The starting design is an 82-residue minibinder against a cytoplasmic protein from Pezizomycotina, whose sequence here may be a single domain.

Target: MSEQESSPNYGRPLTDATLTIRVIKSFEYRTCKNAVLHHLDLTTLTAGELKEKVREHVKTMSGWKVYKNLELDTLKLYTKAQGTKTSNLIINMEDKDDSFVFRDDAKTLAEYGCEHETEISFFNWEAYAAFKANPVEKW

Starting design: SQEELERQERELMAFIQTIEDDVISKLGYDLYLAPPKDGLLVALLKAKDGRKVFIKGKNAKEAIRRLERWFKREVKEKEAAQ

The two are predicted to dock like this:
């Protein structure tokens, strides 16, 4: 019998999880907006499908006007309830060689190690690459 | 402390997230969290024509109050000028 199965503090299972997607407006000025998605099956939902869900959310929900013209193409792990953390307000830079980036759209979120209450950043790759190449613009 | 500064900046960021759409829709300013300056938290507003407004506060509560007051005043003044 595992501690996780009997713990009163255990979160939702991988098949019925909540994710927070941090849609980034600006790396330089550290602004983003959160899309909270409930009742996801992380064992079947792929990174590519998640991207489409968030794009639709941005396109249709009130409060997202500033974000509708962004070319959102890249997911990167930000934090998990257990383990992965960062003090960076906009994007997790604790990885090596962008290992937190979800490079394969066909992989499920569970295969990427996502779990209930995982936070994932969603942004434009070219803007991210420019930000990394010129750290002074981190202001 | 570093942890307290981070907490304050996250609180201001969270507030920016709630109003930024209204600010650009009504006033034409995009709203950002700028780096702290002289120990103050800074919200930066940028208009497309290059105008900038800096809203500063010693903590998130003060910066938020000042940003709200600025926003409400500017909307009222813009509507009066229409």
């Amino acid at each position: 019998m595992s501690e996780q199965e009997s713990s009163p503090n255990y979160g939702r299972p991988l098949t019925d999880a909540t994710l927070t997607i941090r849609v980034i407006k600006s790396f330089e000025y550290r602004t983003c907006k959160n899309a909270v998605l409930h009742h996801l099956d992380l064992t079947t939902l792929t990174a590519g499908e998640l991207k489409e869900k968030v794009r639709e959310h941005v396109k249709t929900m009130s409060g997202w006007k500033v974000y509708k013209n962004l070319e959102l193409d890249t997911l990167k792990l930000y934090t998990k309830a257990q383990g992965t953390k960062t003090s960076n307000l906009i994007i997790n830079m604790e990885d090596k060689d962008d290992s937190f980036v979800f490079r394969d759209d066909a992989k499920t979120l569970a295969e990427y190690g996502c779990e209930h209450e995982t936070e994932i950043s969603f942004f434009n790759w070219e803007a991210y690459a420019a930000f990394k190449a010129n750290p002074v613009e981190k202001w | 402390s570093q942890e307290e500064l981070e907490r304050q900046e996250r609180e201001l960021m969270a507030f920016i997230q709630t109003i930024e759409d209204d600010v650009i829709s009504k006033l034409g300013y995009d709203l950002y969290l700028a780096p702290p300056k002289d120990g103050l938290l800074v919200a930066l507003l940028k208009a497309k024509d290059g105008r900038k407004v800096f809203i500063k506060g010693k903590n998130a509560k003060e910066a938020i109050r000042r940003l709200e007051r600025w926003f409400k005043r500017e909307v009222k003044e813009k509507e009066a000028a229409q």

The binder's first helix runs from target Leu89 and Arg30 to the helix containing target Lys65, Val66 and Tyr67. Its first strand makes backbone hydrogen bonds with target Lys25 and Tyr29, and the following loop rests on target Trp139. All structures and binding outcomes here are computed predictions, with no measurements behind them.

## Trial 1: Phe71

The first mutation is phenylalanine 71 to tyrosine, at a second-helix position with no stable target contact. The score is essentially unchanged, so the starting design remains the running best. Tyrosine also stays off the interface, probably making its hydroxyl irrelevant.

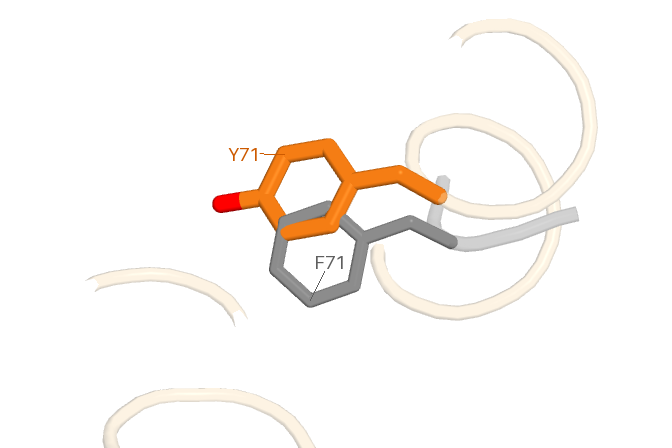
Phenylalanine 71 to tyrosine, with the old side chain gray and the new orange; target residues, blue in other close-ups, are too distant to appear. Only one of the repeated predictions is pictured each time, with dashes for its possible hydrogen bonds; the text counts only contacts that most of the models share.

## Trial 2: Glu20

Glutamate 20 to leucine replaces a first-helix residue that salt-bridges target Lys25 and hydrogen-bonds to target Tyr67. The variant is a far poorer predicted binder. It cannot be placed reliably, probably because leucine supplies neither polar interaction.

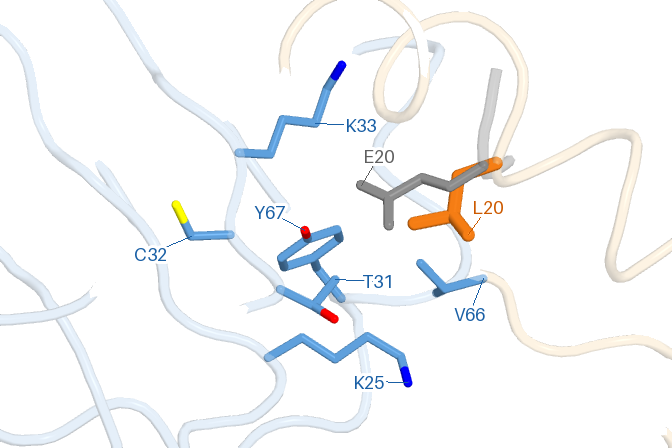
Glutamate 20 to leucine, with target Lys25, Val66 and Tyr67 among its neighbours.

## Trial 3: Gln17

In the first helix, glutamine 17 to glutamate alters a residue that touches target Cys32 and Lys33 and hydrogen-bonds with both. The predicted effect is strongly positive, and this becomes the running best. Glu17 still lies against Lys33 but now bonds to the backbone of target Asn34. Giving up the glutamine's arrangement at Cys32 may let the helix sit better.

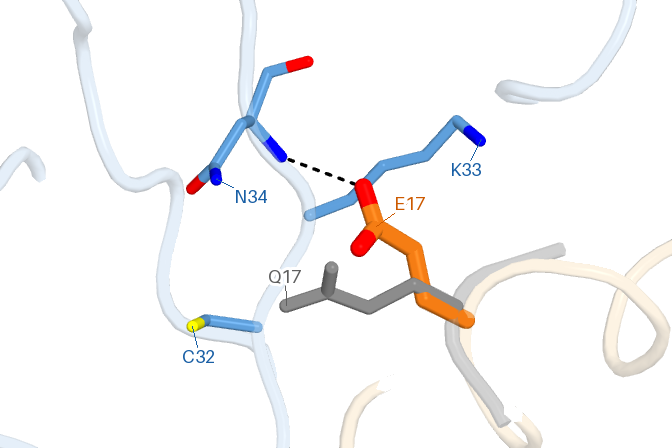
Glutamine 17 to glutamate, beside target Cys32, Lys33 and Asn34.

## Trial 4: Leu44

Leucine 44 to valine shortens a second-strand side chain resting on target Tyr29. It scores far below the running best. No dependable binding mode emerges, perhaps because valine cannot reach the ring.

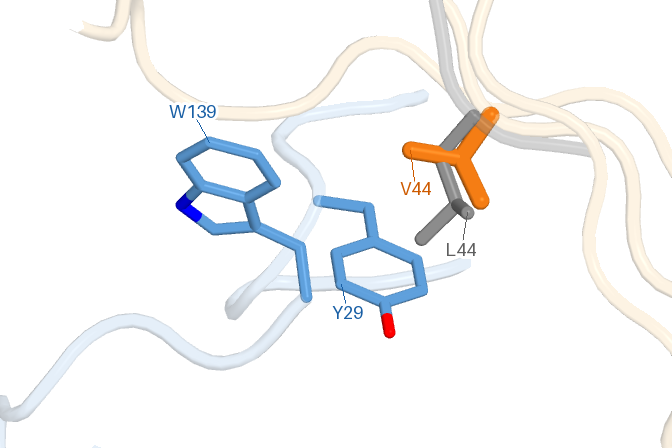
Leucine 44 to valine, with target Tyr29 and Trp139.

## Trial 5: Ser25

Serine 25 to glutamate changes a first-helix residue that only grazes target Lys65. The predicted effect is strongly negative. Docking becomes uncertain despite the prospect of a salt bridge, and the faint original contact does not explain why.

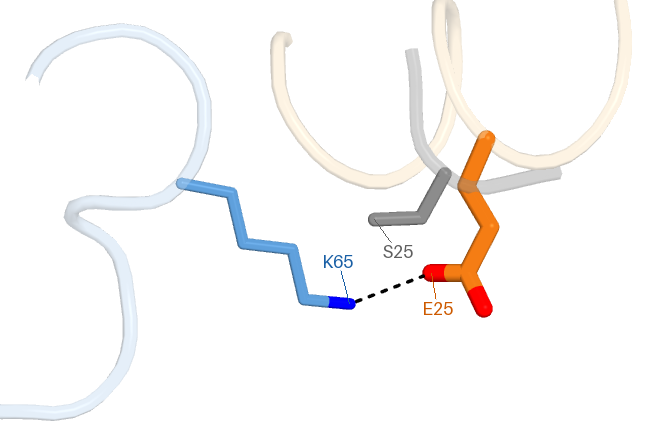
Serine 25 to glutamate, near target Lys65.

## Trial 6: Ala34

Alanine 34 to valine enlarges a loop residue that touches target Tyr29 and Trp139 and bonds through its backbone to target Arg30. The variant is much inferior by the score. All those contacts persist, leaving the drop unexplained, though a branched side chain might strain the loop.

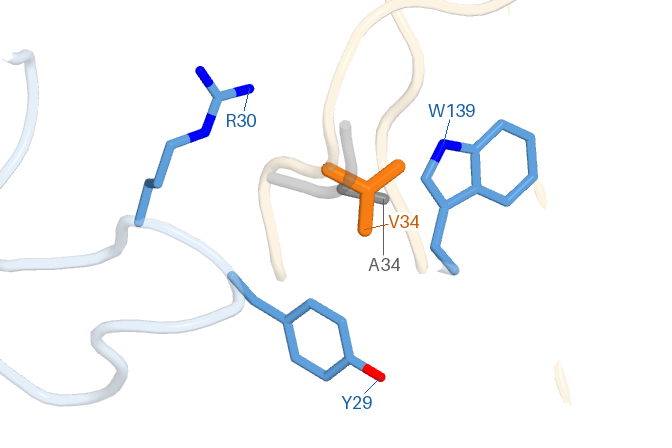
Alanine 34 to valine, among target Tyr29, Arg30 and Trp139.

## Trial 7: Glu9

Glutamate 9 to isoleucine replaces a first-helix residue that pairs with target Arg30 and leans on target Leu89. This is a much poorer predicted binder. Ile9 still meets Leu89, but the salt bridge disappears, as does the backbone bond from binder Ala34 to Arg30. New contacts elsewhere, including binder Leu33 against target Trp139, apparently cannot compensate for loosening the arginine.

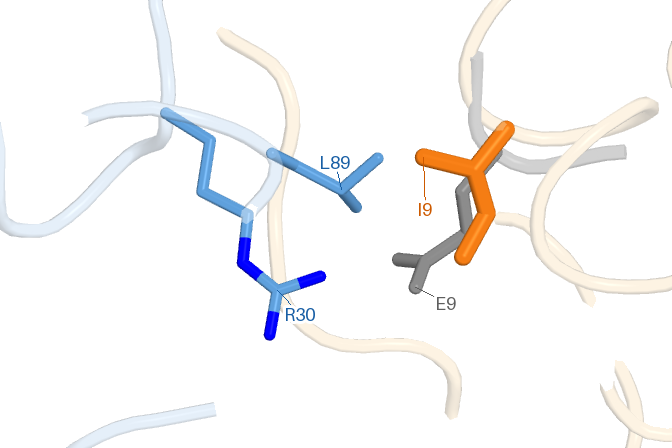
Glutamate 9 to isoleucine, with target Arg30 and Leu89.

## Trial 8: Ile16

Isoleucine 16 to histidine affects a first-helix position in light contact with target Thr31. The result falls far below the running best in score. Its placement is unresolved; a polar ring may disturb the helix's own hydrophobic packing.

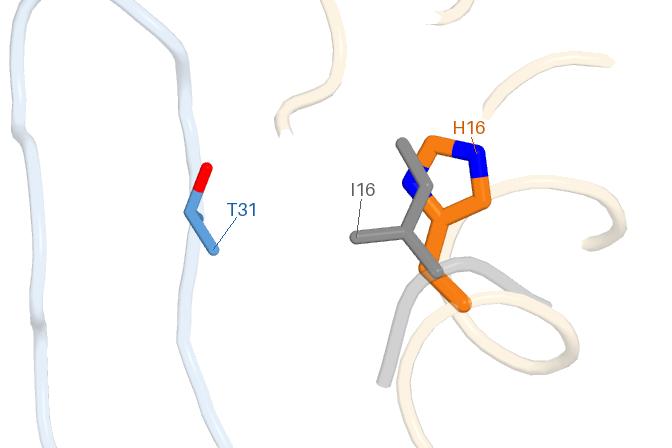
Isoleucine 16 to histidine, beside target Thr31.

## Trial 9: Ser25

Serine 25 to aspartate puts a short acid where serine brushes target Lys65. The predicted effect is sharply negative. As with glutamate, no convincing complex forms, possibly because the added charge repels binder Asp21, one helical turn away.

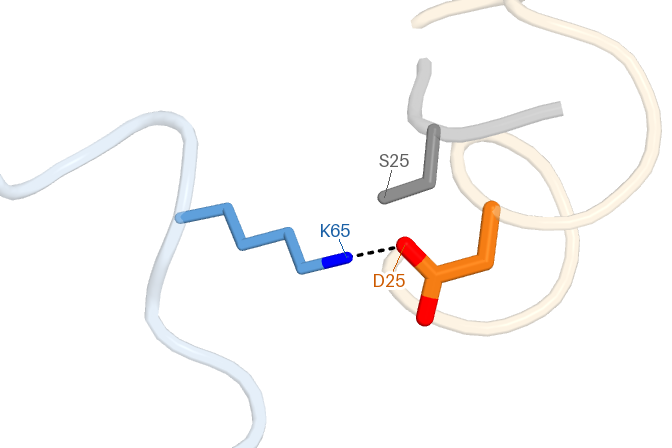
Serine 25 to aspartate, near target Lys65.

## Trial 10: Pro35

Proline 35 to methionine changes a loop residue lying against target Tyr29 and Trp139. By the score, it is greatly inferior. The binder has no well-defined position, suggesting that proline's rigid ring shapes the loop for these aromatics.

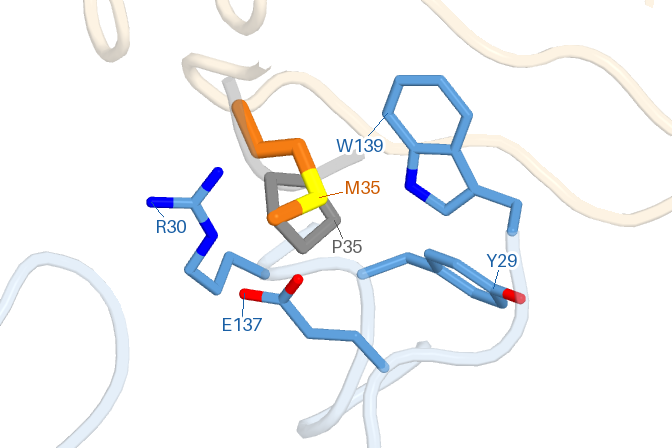
Proline 35 to methionine, overlaid on the earlier pose, with target Tyr29, Arg30, Glu137 and Trp139.

## Trial 11: Val42

Valine 42 to arginine alters a second-strand residue without lasting target contact. The variant is a far poorer predicted binder. It docks unreliably, which lost contacts cannot explain; a long, charged side chain may disrupt packing behind the interface.

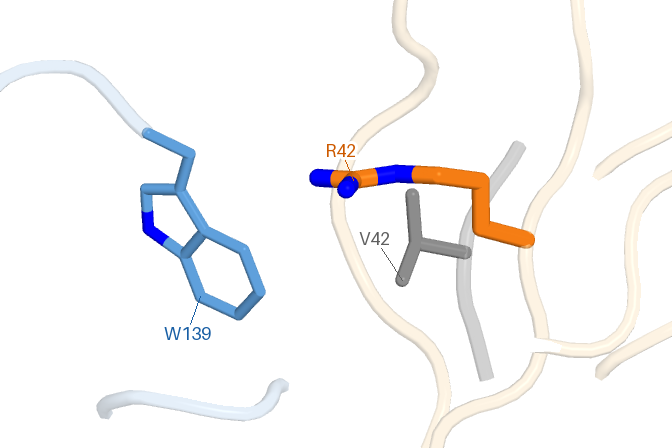
Valine 42 to arginine, with target Trp139.

## Trial 12: Glu20

Glutamate 20 to serine puts a small polar residue where glutamate bridges to target Lys25 and touches target Val66 and Tyr67. It scores far below the running best. The complex is again uncertain, suggesting that polarity cannot replace glutamate's reach and charge.

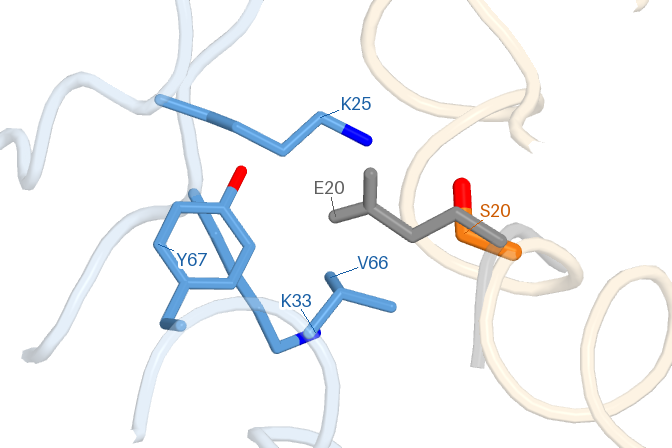
Glutamate 20 to serine, with target Lys25, Lys33, Val66 and Tyr67.

## Trial 13: Lys56

Lysine 56 to aspartate reverses a third-strand charge that has no persistent target partner. The predicted effect is large and negative. No trustworthy placement results, and the contacts offer no explanation; lysine may support the binder's own structure.

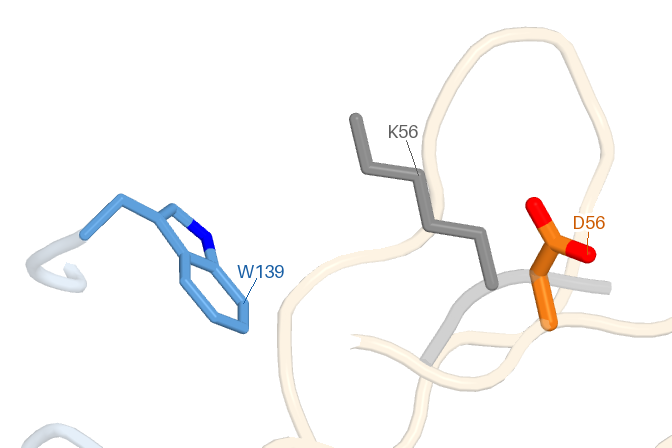
Lysine 56 to aspartate, with target Trp139.

## Trial 14: Lys56

Lysine 56 to serine makes the same noncontacting position small and neutral. This too is far inferior by the score. Docking is again unresolved, so losing lysine seems to matter more than gaining an acid.

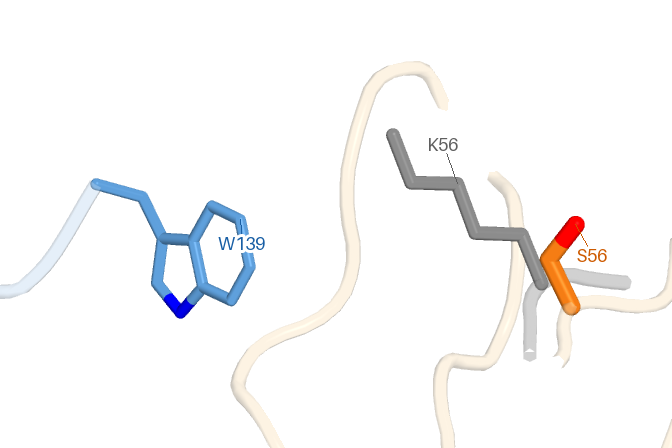
Lysine 56 to serine, with target Trp139.

## Trial 15: Leu31

Leucine 31 to phenylalanine enlarges a first-strand residue whose backbone bonds to target Lys25. It yields a much poorer predicted binder. Phe31 keeps that bond and reaches target Val66, but the binder shifts: its Glu17 meets target Gly63 and Trp64, while its Glu9 leaves target Arg30 and Leu89. The ring seems to gain local packing at the expense of the overall fit.

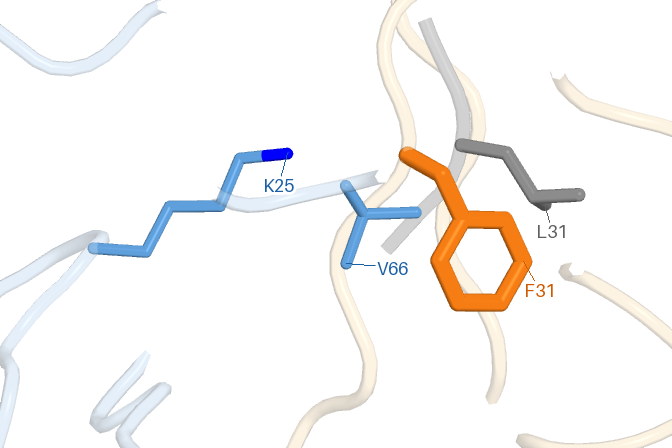
Leucine 31 to phenylalanine, the old binder overlaid on the new pose, with target Lys25 and Val66.

## Trial 16: Leu31

Leucine 31 to isoleucine moves the side-chain branch nearer the backbone that bonds to target Lys25. The variant scores far below the running best. That bond survives and binder Glu17 gains a backbone bond to target Lys33, so the contacts do not account for the loss. Leucine's particular shape may matter within the binder.

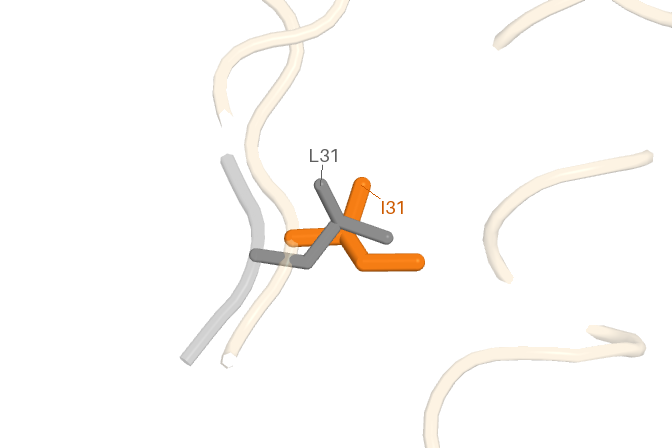
Leucine 31 to isoleucine, with no target residue close enough to show.

## Trial 17: Glu6

Early in the first helix, glutamate 6 to serine trims a residue that skims target Ser87 and Leu89. This is a better predicted binder and becomes the running best, retaining Glu17. Ser6 touches the same residues just as lightly. However, binder Arg10 no longer sits close to target Arg22, and binder Ser25 hydrogen-bonds to target Lys65, so the benefit may come indirectly from less repulsion and that bond.

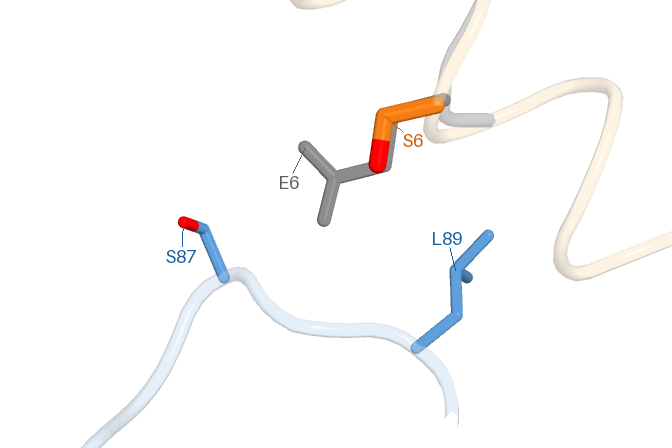
Glutamate 6 to serine, near target Ser87 and Leu89.

## Trial 18: Leu33

Leucine 33 to tyrosine changes a first-strand residue that pairs backbones with target Tyr29 and lies against target Arg30. The predicted effect is heavily negative. No clear binding arrangement remains, perhaps because the larger ring obstructs the backbone pairing.

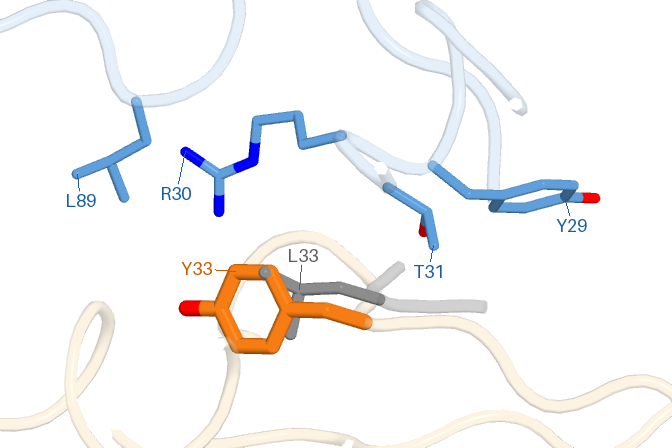
Leucine 33 to tyrosine, among target Tyr29, Arg30, Thr31 and Leu89.

## Trial 19: Glu17

Glutamate 17 to alanine shortens the side chain that touches target Lys33 and bonds to the backbone of target Asn34. It scores about level with the running best, so Glu17 stays. Ala17 loses the Asn34 bond but touches Lys33 and bonds to it through the backbone. The earlier gain here therefore probably owes more to removing glutamine than to adding charge.

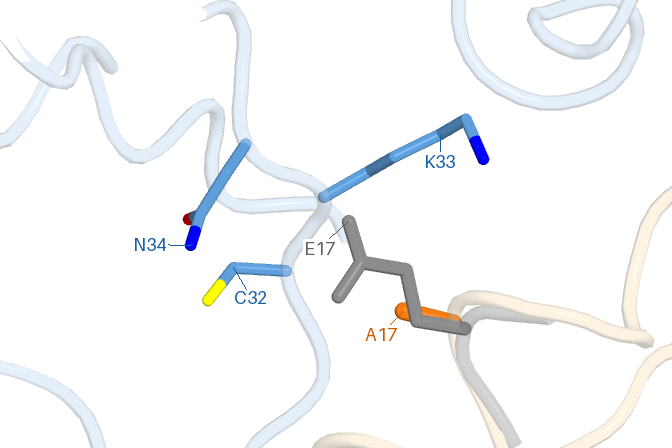
Glutamate 17 to alanine, beside target Cys32, Lys33 and Asn34.

## The final design

The overall best combines glutamine 17 to glutamate with glutamate 6 to serine. It is a far better predicted binder than the start, with a confidently modelled interface.

Final sequence: SQEELSRQERELMAFIETIEDDVISKLGYDLYLAPPKDGLLVALLKAKDGRKVFIKGKNAKEAIRRLERWFKREVKEKEAAQ

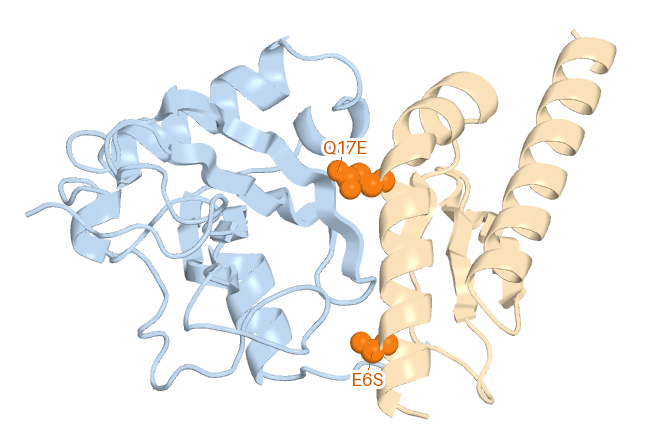
The final complex, target pale blue and binder pale orange, with binder Ser6 and Glu17 as orange spheres.

## What the target wants

The predictions favor precisely placed acids: binder Glu9 against target Arg30, and binder Glu20 against target Lys25 and Tyr67. Binder Asp30 also bridges to Lys25, though no trial tests it. Binder residues 31 to 34 supply backbone hydrogen bonds, with leucine preferred at 31 and 33. Around target Tyr29 and Trp139, the favored binder residues are the nonpolar Ala34, Pro35 and Leu44. Serine suits binder position 6, and either glutamate or alanine suits 17.

On the binder, the predictions argue against acids at 25, glutamine at 17 and extra bulk at 31, 33 or 34. They also favor keeping Ile16, Val42 and Lys56, which make little or no target contact but may support the residues that do.